# Helical contacts between a minibinder and a hydrogenase maturation protease

The target is a hydrogenase maturation protease from Cyanophyceae, the cyanobacteria. The site considered here joins two short helical stretches to neighbouring loops, forming a largely nonpolar surface bordered by charged side chains.

Target sequence: MKQTLIIGYGNTLRSDDGAGQTVAKAFFDQENIMAIATHQLTPELVEDLIQVERVYFVDAAPIDTVTIQLIQLRDDEHNFGHFIDPQSLLNLAKKIYHYAPDAYFVLIPAQNFELGESYSEITQNAIQTAIQLLQEQVTPCMKSQL

The binder is a helical miniprotein of 71 residues that meets the site with its first two helices.

Starting sequence: MSERTLKRVLVVFFRLFKKALEIESPDDEEDREEAEAFLRFLYEIFKEYYRERYGEEGKEAVEEAMEEVFG

A model of the two together, with the target as the first chain:
């Protein structure tokens, strides 16, 4: 059976920056979906990536609208000056296991990154929107209506 | 995840980092110094992260992977 992985990441002690984790947690109990909530991306996550056909990386961003974007994997691109990001994990999976799932960024509008554990109103609404959009992605098959 | 598998993943990760340093290590000394500082920072973060998650064996996996790649 094919599986979807949802990885939500960010610092839950920095207010809206934790939004990705909250989105992922909404899928913890869903059948046929793997969900991970973490503060940061780390190399061992490649072991989860190779078990699925599709991955959604959910992160807070300073944008206005919930956005889902296909991740374009470049074979020879190196992003040297940054922390581990979804592209580097996908490249690592391809290097070790010769496989990477289809991958998407899911970007959650965020405004407040101060110390705190609560979400701004815009981020609370965006979390609910993102959960709804992801539900539609992970339950794509309506029975054929002929 | 076994300690052996973790070490293997980290070896490949550090090899990719080393390759990036060699390819993007132009004549600019500041860029090289920044990359090396970031590697040292990442090394310390990974030692603590994997120690917390897998115990001393996790820290040792990081140390052994770094040693294998960078000597």

All structures and outcomes here are model predictions, untested by any assay. Each round alters the template, meaning the best design so far, and is judged against it.

## The nonpolar surface around target P43

Round 1 makes the change L10H in binder helix 1, where the leucine rests against target P43. The variant underperforms in silico, and the model cannot place it on the target with confidence. A polar imidazole is probably a poorer partner than leucine for the hydrocarbon ring of proline.

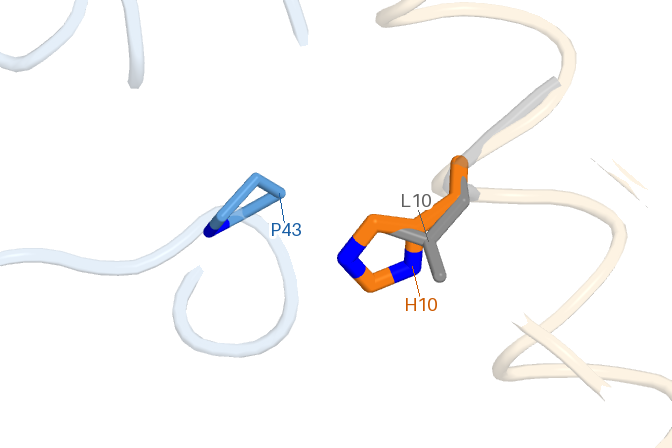
Binder change L10H beside target P43, with the old side chain in gray, the new one in orange and target residues in blue. Only one of the repeated predictions is pictured each time, with dashes for its possible hydrogen bonds; the text counts only contacts that most of the models share.

Round 2 combines F13L in helix 1 with F38L in helix 2. Binder F13 lies against target P43, I84 and L92, while binder F38 meets target F83. The pair is far inferior by the score and yields no reliable pose. Leucine keeps the nonpolar character but may lack the reach of a phenyl ring; this round alone cannot say at which position that matters.

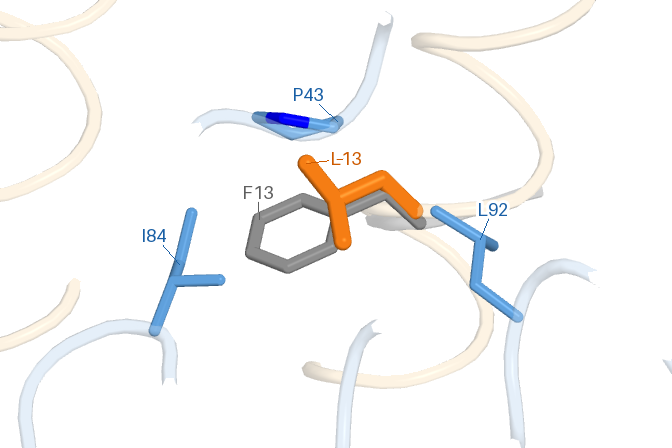
Binder change F13L, overlaid on the template's pose, with target P43, I84 and L92.

Round 3 tries F46L, replacing a helix 2 ring that contacts target P43 and I84. This single change underperforms heavily in silico, leaving the binder's placement uncertain. The broad aromatic face presumably spans the gap between the target's proline and its loop isoleucine better than leucine can.

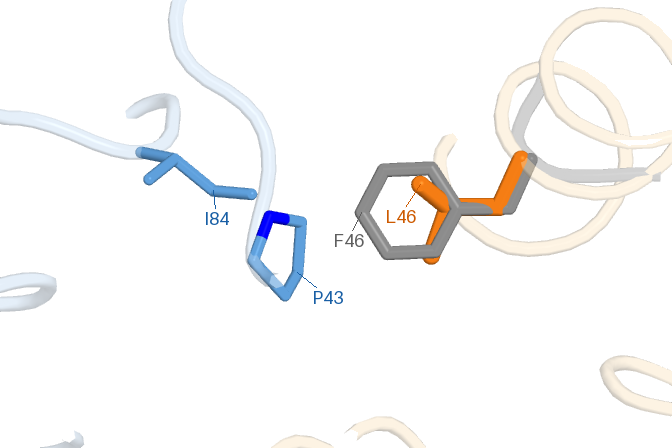
Binder change F46L, superimposed on the template's pose, with target P43 and I84.

Round 4 introduces V9M in helix 1, where the valine sits among target P43, V46 and I96. By the score, the variant is much inferior, and no dependable complex emerges. Methionine is also nonpolar, so the likely difficulty is shape: a long, flexible chain replaces a compact, branched one. The starting design remains the template.

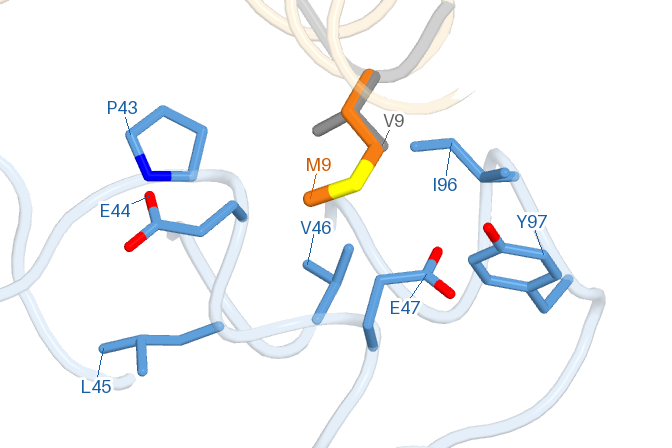
Binder change V9M, laid onto the template's pose, amid target residues including P43, V46 and I96.

## The polar edge at target E44

Round 5 makes Y50R in binder helix 2. The tyrosine both lies against target E44 and hydrogen-bonds to it. The variant underperforms by a wide margin in silico and has no trustworthy pose. Although arginine could in principle pair with glutamate, opposite charge seems no substitute for a rigid ring holding a hydroxyl in place.

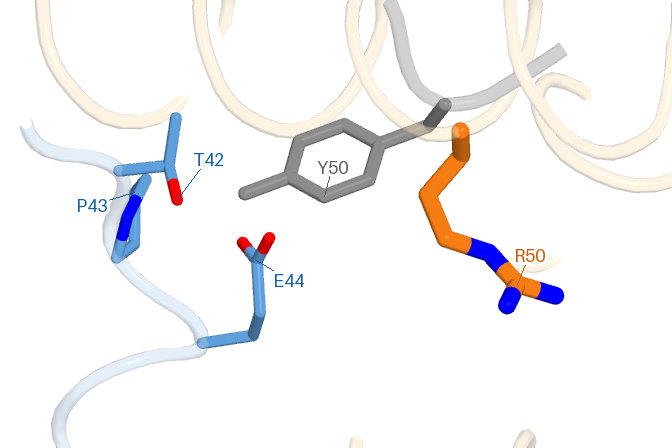
Binder change Y50R near target T42, P43 and E44.

Round 6 replaces the same partner of target E44 with a neutral amide, Y50N. The result is far inferior by the score, again without a settled placement. Asparagine can donate a hydrogen bond, but it is probably too short to reproduce the tyrosine's reach and contact surface. The binder keeps Y50.

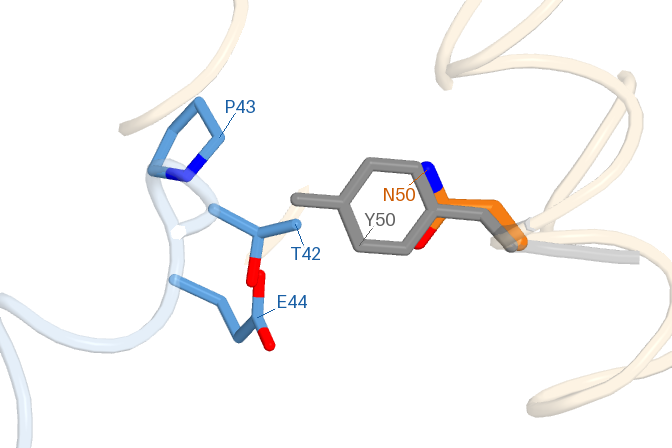
Binder change Y50N, overlaid on the template's pose, with target T42, P43 and E44.

## Binder helix 1 against the target's helices

Round 7 tests V9I at the binder valine that touches target P43, V46 and I96. The variant outperforms the template in silico and takes its place. Isoleucine keeps those contacts and extends to target E44 and E47, although binder L16 loses its contact with target L92. Unlike methionine, isoleucine preserves valine's branch at the beta carbon, which may let it fill more space without disturbing the fit.

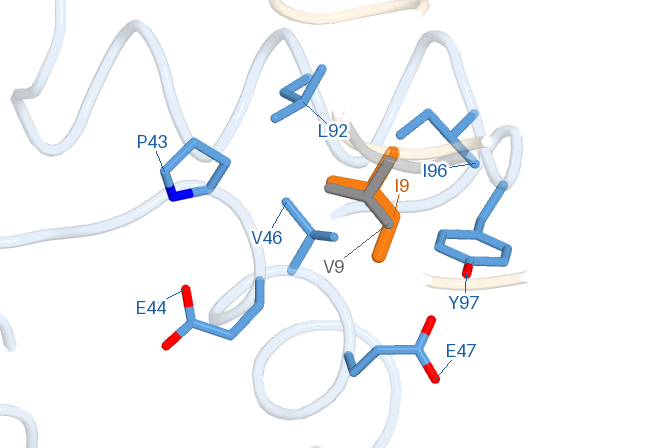
Binder change V9I among target residues including P43, E44, V46, E47 and I96.

Round 8 pairs F13E with Y49F. In the new template, binder F13 contacts target P43, F83, I84 and L92, and binder Y49, in helix 2, leans on target T42 and hydrogen-bonds to E44. The variant is greatly inferior by the score, with no confidently modelled complex. Burying a carboxylate among nonpolar groups is a plausible cause, but the loss of the tyrosine hydroxyl may contribute too.

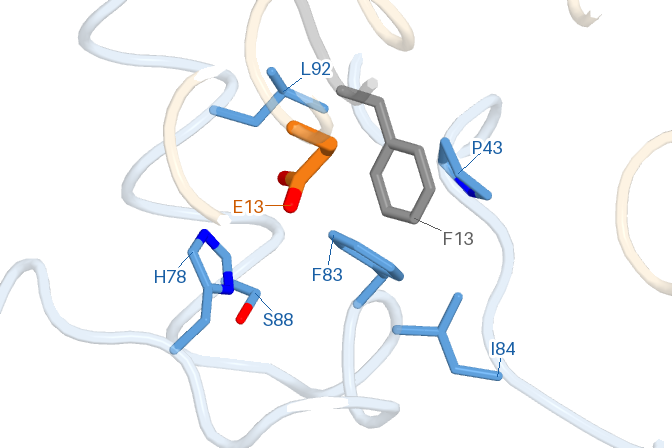
Binder change F13E with target residues including P43, F83, I84 and L92.

Round 9 makes R8E and F70A. Binder R8, in helix 1, lies along target I96 and hydrogen-bonds to its backbone, whereas F70, in binder helix 3, has no lasting contact with the target. In silico, the pair underperforms severely. Neither new residue engages the target steadily, the pose shifts, and binder A20 parts from target H78. Losing the arginine's anchor could explain this, as could a disturbance of the binder's own fold when the phenylalanine goes.

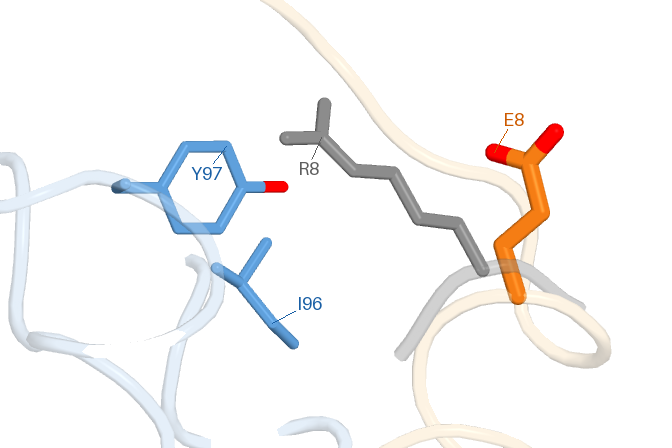
Binder change R8E beside target I96 and Y97.

Round 10 applies V12S to a helix 1 valine that meets target L92, K95 and I96. The variant is inferior by the score. Serine retains only the contact with I96, while binder L16 regains target L92. The small polar side chain probably covers this nonpolar patch less well, and the template keeps V12.

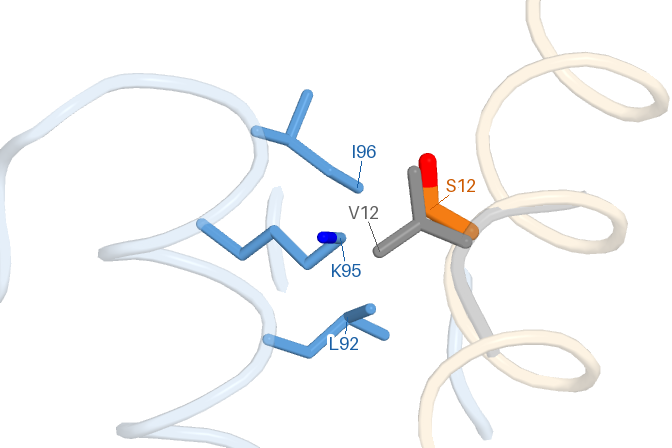
Binder change V12S facing target L92, K95 and I96.

## Binder helix 2 and the target's loops

Round 11 brings together A35G and I45F, both in helix 2. Binder A35 touches target F80, and binder I45 only grazes target Q40. The combination is superior by the score, and both changes enter the template. G35 has no persistent target contact, while F45 now settles against Q40. The ring may offer the glutamine a broader surface, but neither change is tested alone, so the gain belongs to the pair.

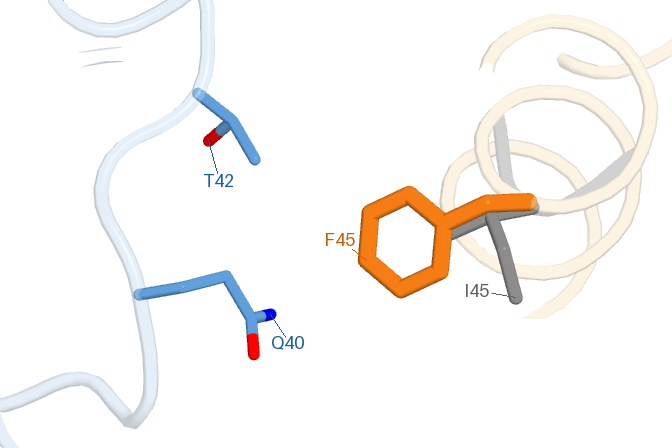
Binder change I45F near target Q40 and T42.

Round 12 couples F13E with F45V, replacing the binder ring that contacts target P43, I84 and L92 and the one beside target Q40. The variant underperforms sharply in silico and cannot be placed reliably. Both designs carrying F13E fare badly, consistent with a penalty for buried charge. Each has a second change, however, and here the valine may also give up the Q40 contact.

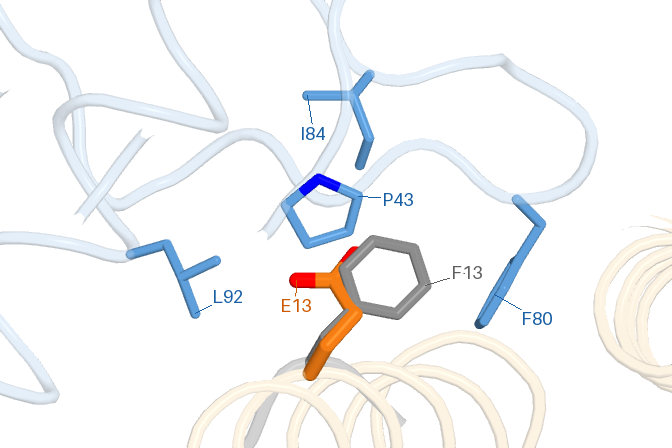
Binder change F13E with target P43, F80, I84 and L92.

## The rim at target K95 and F80

Round 13 makes L16E in helix 1, where the leucine lies against target K95. This variant outperforms in silico and becomes the template. Glutamate maintains the contact and adds a salt bridge to the lysine; elsewhere, binder R53 loses its close packing against target E44. The gain likely comes from charge complementarity, since a carboxylate here has a positive partner that the nonpolar surroundings of binder position 13 do not offer.

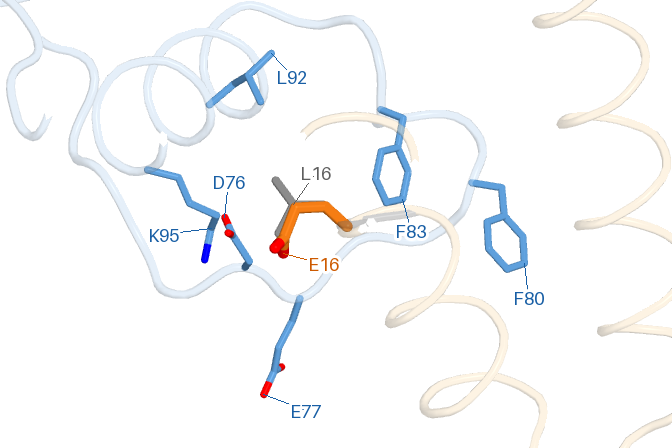
Binder change L16E with target residues including F83, L92 and K95.

Round 14 tests F38L alone, at a helix 2 phenylalanine that now rests on target F80. The variant is about level by the score, and the template retains F38. Leucine also reaches F80, so an aromatic ring appears dispensable here. This points to F13L as the likelier source of the loss in round 2, although the template has changed since then.

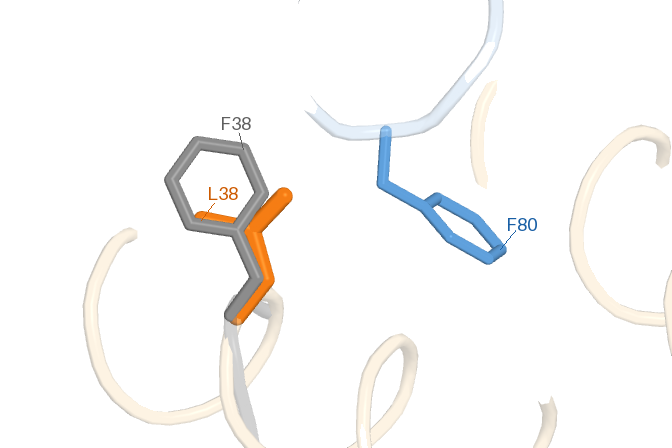
Binder change F38L beside target F80.

Round 15 combines E24Y and Y50K. Binder E24, in helix 1, contacts target H78 and hydrogen-bonds to its backbone; binder Y50 lies against target E44, hydrogen-bonding to both its side chain and its backbone. The variant is far inferior by the score. Y24 keeps the backbone bond to H78 and rests on target F80, while K50 stays against E44 and forms a salt bridge. Binder L6 and I9 also gain contact with E44, and binder F38 with target G81. These contacts do not readily explain the loss. The earlier replacements of Y50 make its removal the natural suspect, but E24Y cannot be cleared.

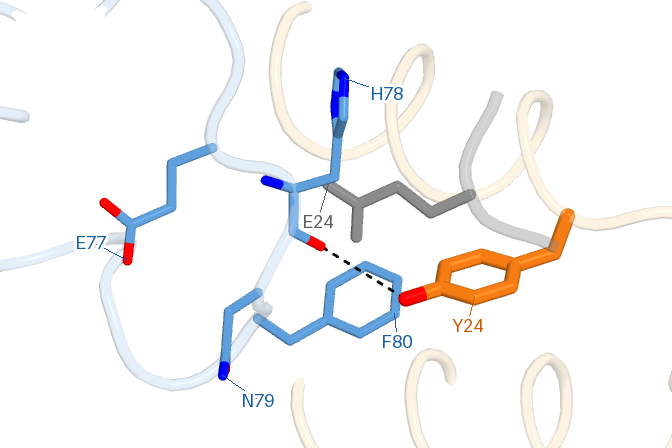
Binder change E24Y alongside target E77, H78, N79 and F80.

## The pocket between target V46 and I96

Round 16 introduces I9Y, where the binder's isoleucine fits among target P43, V46, E47 and I96. The variant underperforms greatly in silico, with no convincing pose, and I9 stays. Tyrosine is probably too bulky for the space. Together with the methionine result, this suggests a pocket suited to compact, beta-branched side chains.

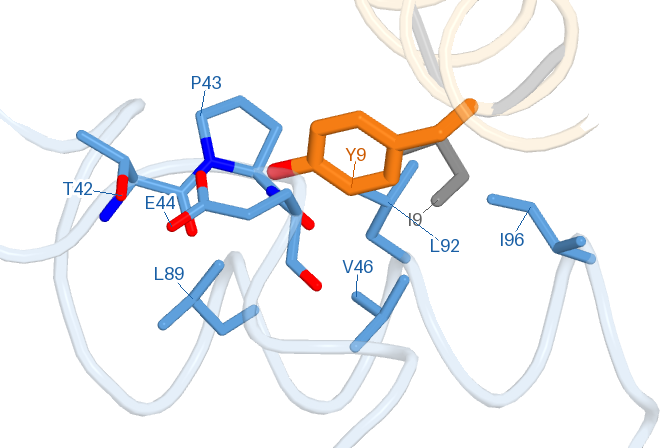
Binder change I9Y, superimposed on the template's pose, with target residues including P43, V46 and I96.

## The interface as a whole

The best design is the template established in round 13. It carries V9I, L16E, A35G and I45F, is far superior to the start by the score, and has a confidently predicted interface.

Final sequence: MSERTLKRILVVFFREFKKALEIESPDDEEDREEGEAFLRFLYEFFKEYYRERYGEEGKEAVEEAMEEVFG

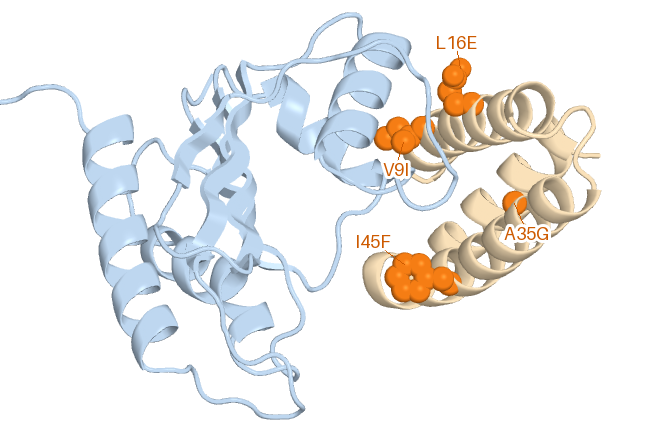
The final complex, with the target in pale blue, the binder in pale orange and side chains that differ from the start as orange spheres.

The predictions favor a closely fitted nonpolar centre over target P43, V46, I84, L92 and I96. On the binder, that means isoleucine at position 9, aliphatic side chains at 10 and 12, and phenylalanine at 46 and probably at 13. At the edges, they favor binder Y50 hydrogen-bonded to target E44 and binder E16 paired with target K95. Binder F45 against target Q40 is favored in company with G35, and R8 is worth keeping for its backbone bond to target I96, though both rest on paired changes. Binder position 38 accepts either phenylalanine or leucine.

The same predictions argue against long or bulky side chains at binder position 9, polar or charged groups in the nonpolar centre, and trimming the central rings to leucine. They also discourage trading Y50 for a short amide or a positive charge. Complementary charge appears most useful where, as at binder position 16, it adds a salt bridge while preserving the contact already there.